The starting design was an antibody Fv, a heavy-chain variable domain (HC) paired with a light-chain variable domain (LC), aimed at an SRPBCC family protein from Alphaproteobacteria. Proteins of this family share a fold built around a deep, largely nonpolar cavity. The modelled complex of the starting design was too uncertain to show how the antibody sat on the target, so nothing could be said about which of its residues touched what. Each edit below was tried on the best design so far, and replaced it only if it ranked better. The structures came from computation, and so did the outcomes: every change in binding is a prediction, and none was measured.

Target, SRPBCC family protein: MPSVEFNDVIDSDADHAWNVLKKFGEISKWHSDIAESRIDNELPDGMVGCVRKLILGDGGIIVERLLATDDVRRSLTYRFEEAPLPLDNYTLTVAVTPLTRERGSFIRWSATFDLREPDPEGKYEKLMQGLIIGGSDSLQAYLRQSR

Starting design, HC and LC: VH: EVQLVQSGPELKKPGASVKVSCKASGYTSDYFIDNWVRQAPGQGLEWMGWILDGPSNITYADDFKGRFVFSLDTSVSTAYLQISSLKAEDTAVYYCERKDNDPNWGQGTLVTVSS VL: DIQVTQSPSSLSASVGDRVTITCITSTDVGDFANWYQQKPGKVPKLLISGLLIPKPGVPSRFSGSGSGTDFTLTISSLQPEDVATYYCLQYYNKISTFGQGTKVEIK

Residues are numbered sequentially along each chain as shown, not by an antibody numbering scheme.

The first mutant carried LC L52I, a swap in the second light-chain loop (CDR-L2). Because the starting pose was unreliable, the contacts of the old Leu52 were unknown. Predicted binding was improved, and this mutant became the best design so far. Its pose could be read, and it placed LC Ile52 against Lys123, Tyr124 and Leu127 on a target helix. A branched nonpolar side chain plausibly suits Leu127 and the ring of Tyr124, but leucine is nonpolar too, and without a trustworthy earlier pose the advantage of isoleucine stays unexplained.

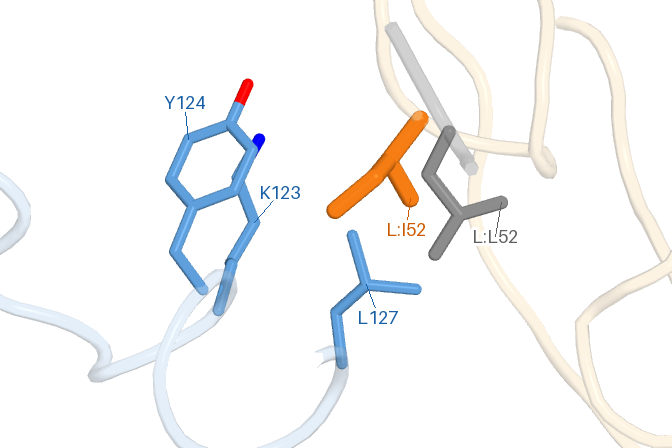
LC L52I, with the old side chain in gray, the new one in orange, and target residues Lys123, Tyr124 and Leu127 in blue. Throughout, dashed lines are the polar contacts of just the one model drawn; the discussion ignores those that don't recur across predictions.

Next came LC Y91E, in the third light-chain loop (CDR-L3). In the best design so far, LC Tyr91 lay against Gly57 and Asp58 in a target loop. The swap was predicted to be damaging, and the best design so far stayed in place. The mutant gave no reliable pose, so its own contacts are unknown. A likely reason is charge: glutamate would bring a negative group towards the target's Asp58 and give up the aromatic ring that had covered this loop.

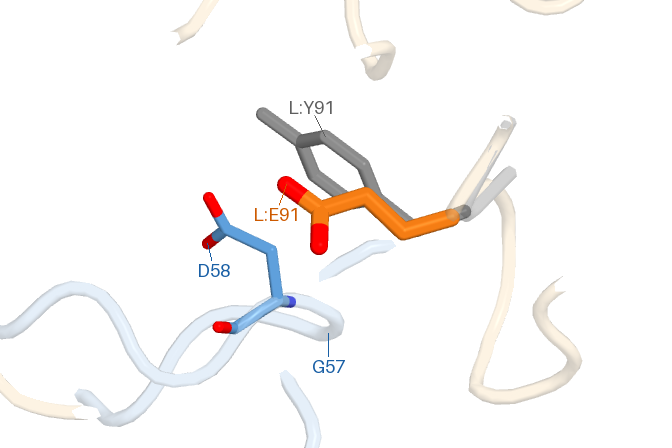
LC Y91E laid onto the earlier design's pose, with target residues Gly57 and Asp58.

The third mutant was HC Y31I, in the first heavy-chain loop (CDR-H1). HC Tyr31 had been in contact with Arg38, Lys53 and Ile55 of the target. With isoleucine there, predicted affinity decreased, and the swap was not kept. Again the modelled pose was too uncertain to read. Isoleucine could still have met Ile55, but it has nothing polar to offer Arg38 or Lys53, which may be why it fell short between two positively charged residues.

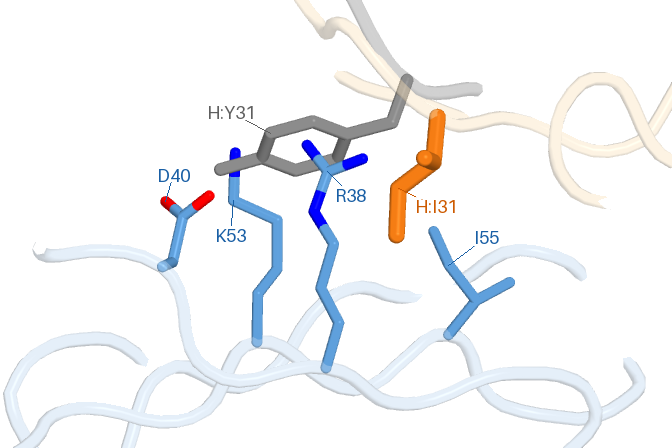
HC Y31I, with target residues Arg38, Asp40, Lys53 and Ile55.

HC N101G followed, in the third heavy-chain loop (CDR-H3). The side chain of HC Asn101 had hydrogen bonded to the backbone of Ile61 and to Glu82, and it also packed against Ile61 and Pro84. The modelled interaction became much weaker, and the asparagine was retained. No dependable pose came with the mutant. Glycine has no side chain, so it could keep neither the hydrogen bonds nor the packing, and that loss probably accounts for much of the drop.

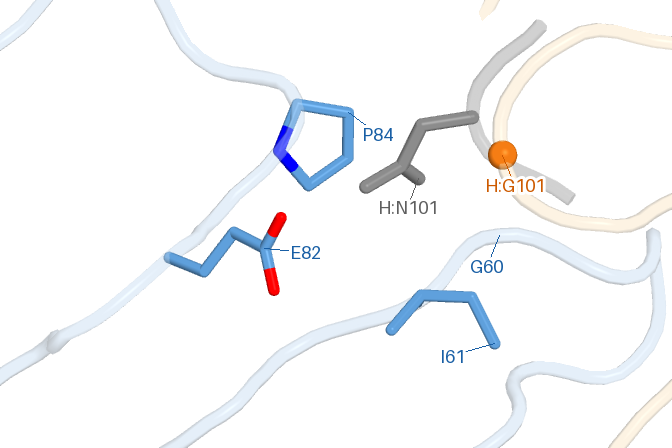
HC N101G, with target residues Gly60, Ile61, Glu82 and Pro84.

The next swap, LC G30R, was in the first light-chain loop (CDR-L1), where Gly30 had made no lasting contact with the target. Here predicted affinity increased strongly, and the mutant became the best design so far. LC Arg30 formed a salt bridge with Asp33 and hydrogen bonded to the backbone of Gly130. Elsewhere, HC Tyr31 gained a hydrogen bond to the backbone of Ser37, while HC Trp50 lost its contact with Ala35, LC Ile52 its contact with Lys123, and LC Ile53 its contact with Leu85. The likeliest reason for the gain is that a long, positively charged side chain found an acidic partner where there had been no side chain at all.

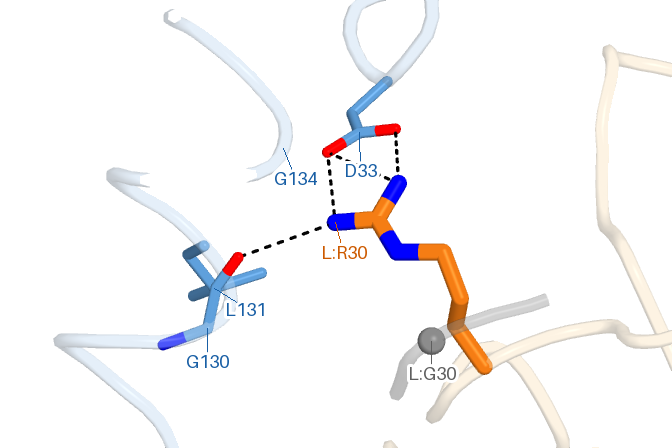
LC G30R, with target residues Asp33, Gly130, Leu131 and Gly134.

HC I33W put a large aromatic residue in CDR-H1, where Ile33 had packed on Ile55. It was predicted to be severely damaging, and the isoleucine stayed. Yet HC Trp33 touched more of the target than its predecessor, reaching Ala35, Ile55, Leu56, Gly57 and Gly59. Around it, HC Tyr31 lost its hydrogen bond to the backbone of Ser37, and the one made by HC Lys99 moved from the backbone of Asp58 to that of Gly57. The contact list alone does not explain so large a drop. The bulk of tryptophan may have disturbed its neighbours.

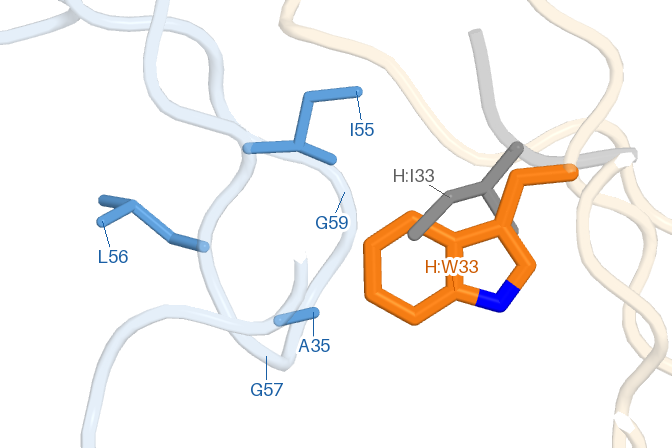
HC I33W, with target residues Ala35, Ile55, Leu56, Gly57 and Gly59.

Three swaps were then made together: HC D30E + HC L52I + LC I53T. HC Asp30 had formed a salt bridge with Arg38, HC Leu52 had packed on Glu36, and LC Ile53 had only brushed past Pro84, Leu85, Pro86, Tyr124 and Leu127. Predicted binding was reduced, and none of the three was carried forward. HC Glu30 no longer paired with Arg38 and sat near Asp40, a residue of the same charge. HC Ile52 still met Glu36, while LC Thr53 packed on Pro86 and hydrogen bonded to Tyr124. There were small gains as well: HC Ile33 met Gly59, HC Asp100 met Ile61, and LC Ile52 met Lys123. Losing the salt bridge to Arg38 is a plausible contributor, but the trial cannot say which swap did the harm.

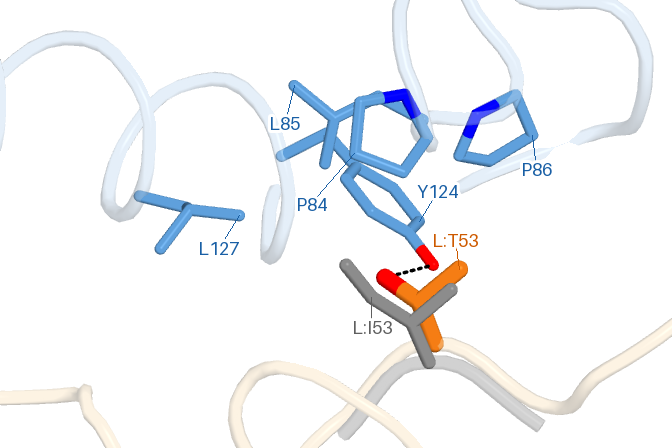
LC I53T, one of the three swaps, with target residues Pro84, Leu85, Pro86, Tyr124 and Leu127.

HC D100G returned to CDR-H3, where Asp100 made only light contact with Gly59, Gly60 and Ile61. The swap was predicted to be tolerated, with binding essentially unchanged, so the best design so far was left as it was. HC Gly100 made a backbone-to-backbone hydrogen bond with Gly59. HC Trp50 regained Ala35, and HC Tyr31 lost its hydrogen bond to the backbone of Ser37. An acidic side chain with so little to hold was probably contributing little.

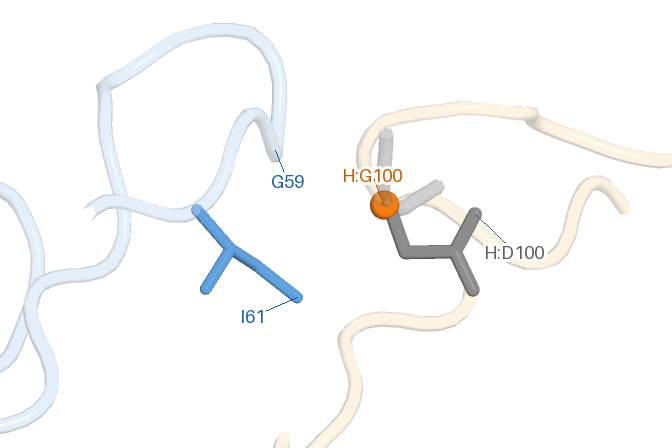
HC D100G, with target residues Gly59 and Ile61.

LC R30P tested CDR-L1 again, replacing the arginine that had bridged to Asp33 and hydrogen bonded to the backbone of Gly130. The predicted interaction weakened greatly, and the arginine stayed. LC Pro30 packed on Gly134 but made neither polar contact. Three packing contacts did come back, HC Trp50 on Ala35, LC Ile52 on Lys123 and LC Ile53 on Leu85, without making up for the loss. Proline carries no charge to answer Asp33, which fits the idea that charge matters at this position.

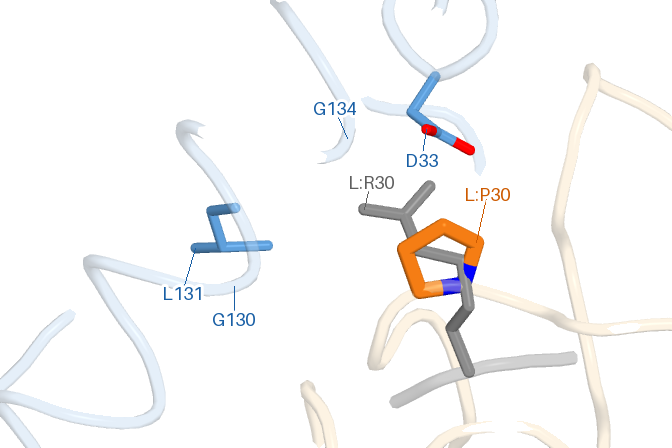
LC R30P, with target residues Asp33, Gly130, Leu131 and Gly134.

HC I33L was a much gentler change at a position already visited, since leucine and isoleucine are the same size. The old Ile33 packed on Ile55. This swap was predicted to be advantageous, and the mutant became the best design so far. HC Leu33 kept Ile55 and added Gly59. Nearby, HC Asn35 gained a hydrogen bond to the backbone of Asp58, HC Asn57 packed on Glu36, and HC Lys99 packed on Gly60. Against that, HC Asn101 lost its hydrogen bond to the backbone of Ile61 and its packing on Ile61 and Pro84. Leucine may simply be a nonpolar side chain of suitable size and shape for this spot.

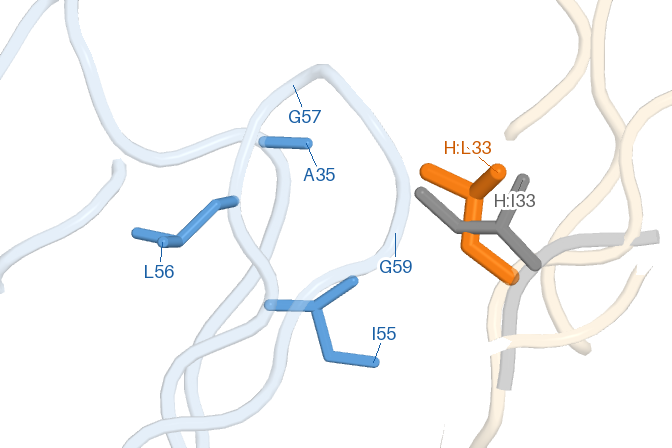
HC I33L, with target residues Ala35, Ile55, Leu56, Gly57 and Gly59.

Another triple followed: HC Y31D + HC K99A + LC I53V. HC Tyr31 had packed on Ser37, Arg38, Lys53 and Ile55, with a side-chain hydrogen bond to the backbone of Ser37 and a backbone hydrogen bond to Lys53. HC Lys99 had formed a salt bridge with Asp58, hydrogen bonded to its backbone, and packed on Asp58, Gly59 and Gly60. LC Ile53 had packed on Leu85, Pro86 and Leu127. Predicted binding was improved, and all three swaps were carried forward. HC Asp31 made a salt bridge with Arg38 and kept the backbone hydrogen bond to Lys53, HC Ala99 packed on Gly59 alone, and LC Val53 packed on Tyr124. HC Leu52 reached Ala35, HC Asp100 reached Ile61, and HC Asn101 regained its hydrogen bond to the backbone of Ile61. Lost were the contacts of HC Asn35 with Asp58 and HC Asn57 with Glu36, and the salt bridge between LC Arg30 and Asp33. A negative charge facing Arg38 and Lys53 is an appealing explanation, but the three swaps were never separated.

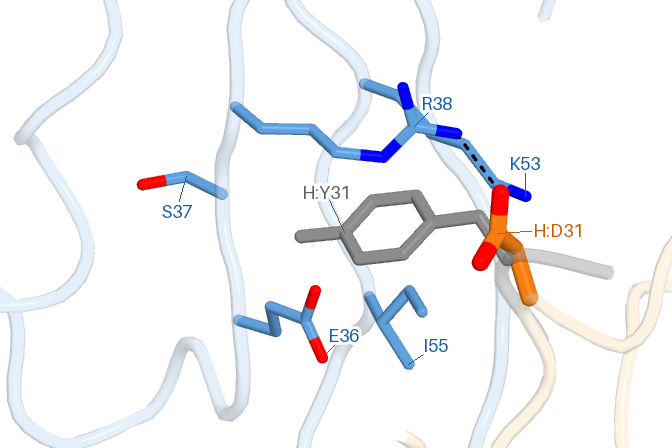
HC Y31D, one of the three swaps, with target residues Glu36, Ser37, Arg38, Lys53 and Ile55.

LC D31F changed the residue next to Arg30 in CDR-L1. The old Asp31 had packed on Leu127. Predicted affinity increased, and the mutant became the best design so far. LC Phe31 packed on both Leu127 and Lys126. An aromatic, nonpolar side chain is probably a better companion for a leucine than a charged one.

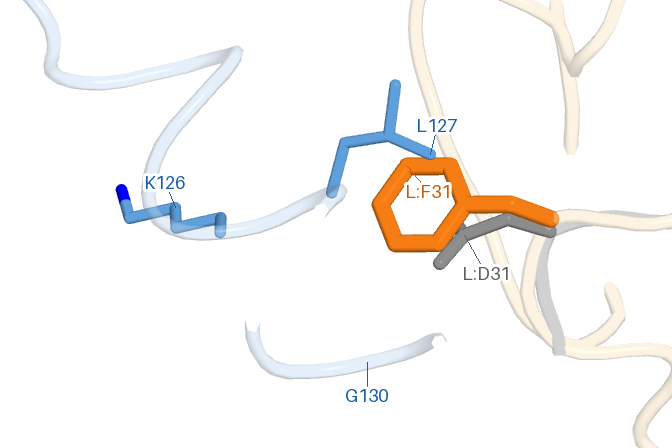
LC D31F, with target residues Lys126, Leu127 and Gly130.

HC A99G trimmed CDR-H3 at the position where Ala99 packed on Gly59. Predicted binding was about the same, so the alanine stayed. HC Gly99 merely grazed Gly59. HC Leu52 picked up a contact with Glu36, HC Asp53 came near that same acidic residue, and HC Asp100 exchanged its packing on Ile61 for a backbone-to-backbone hydrogen bond with Gly59. One methyl group was apparently worth little here.

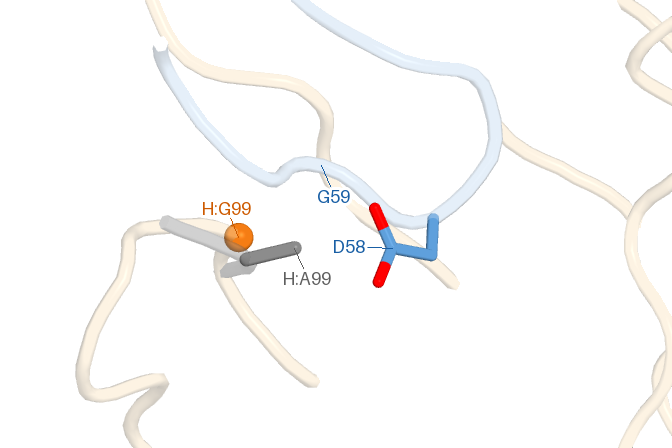
HC A99G, with target residues Asp58 and Gly59.

In LC K94Y, the swapped residue was Lys94 of CDR-L3, which had packed on Ser32, Asp33 and Ala35. The swap was predicted to be highly damaging, and the lysine was kept. On paper the new contacts looked richer: LC Tyr94 hydrogen bonded to the backbone of His31, Ser32 and Ile34, and packed on Ser32, Asp33, Ile34 and Ala35, while HC Leu52 also met Glu36. Those contacts do not explain the result. Losing a positive charge beside Asp33 may be part of it.

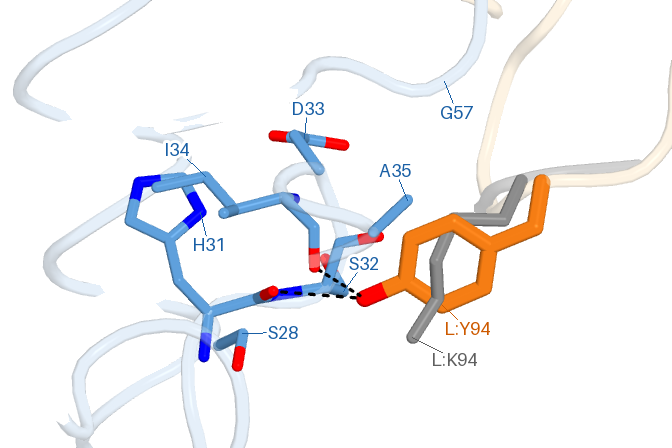
LC K94Y, with target residues Ser28, His31, Ser32, Asp33, Ile34, Ala35 and Gly57.

The overall best was therefore the LC D31F mutant, which also carried LC G30R, L52I and I53V and HC Y31D, I33L and K99A. It was predicted to bind far better than the starting design, and its modelled interface was confident.

Final design, HC and LC: VH: EVQLVQSGPELKKPGASVKVSCKASGYTSDDFLDNWVRQAPGQGLEWMGWILDGPSNITYADDFKGRFVFSLDTSVSTAYLQISSLKAEDTAVYYCERADNDPNWGQGTLVTVSS VL: DIQVTQSPSSLSASVGDRVTITCITSTDVRFFANWYQQKPGKVPKLLISGLIVPKPGVPSRFSGSGSGTDFTLTISSLQPEDVATYYCLQYYNKISTFGQGTKVEIK

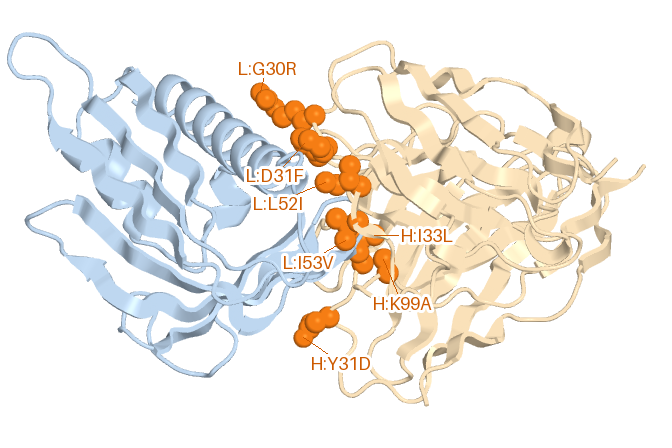
The whole final complex, with the target in pale blue, the binder in pale orange, and the side chains that differ from the start as orange spheres.

Taken together, the predictions favored a binder that matched side chains to the character of each patch. Along the target's helix at Lys123, Tyr124, Lys126 and Leu127, they favored nonpolar side chains: LC Ile52 and LC Phe31, with LC Val53 alongside. LC position 30 called for a long positive side chain. Its partner moved from Asp33 to Asp137 in the final model, but both are acidic, and neither glycine nor proline could serve them. LC Lys94 was also best left in place near Asp33, and LC Tyr91 over Gly57 and Asp58, where an acid was predicted to hurt.

On the heavy chain, position 33 favored a medium-sized nonpolar residue against Ile55 and Gly59, with leucine ahead of isoleucine and tryptophan well behind. HC Asn101 deserved protection for its polar and packing contacts around Ile61 and Pro84. Near Arg38, an acid at HC position 31 looked promising and isoleucine did not, though the aspartate was only tested alongside two other swaps. HC positions 99 and 100 were forgiving of glycine and seem poor places to look for large gains. HC Trp50, HC Phe32 and HC Asn57 also touched the target in the final model, but they were never varied, so their importance remains open. The broader caution is that more contacts did not guarantee stronger predicted binding, as the large aromatic swaps at HC position 33 and LC position 94 showed.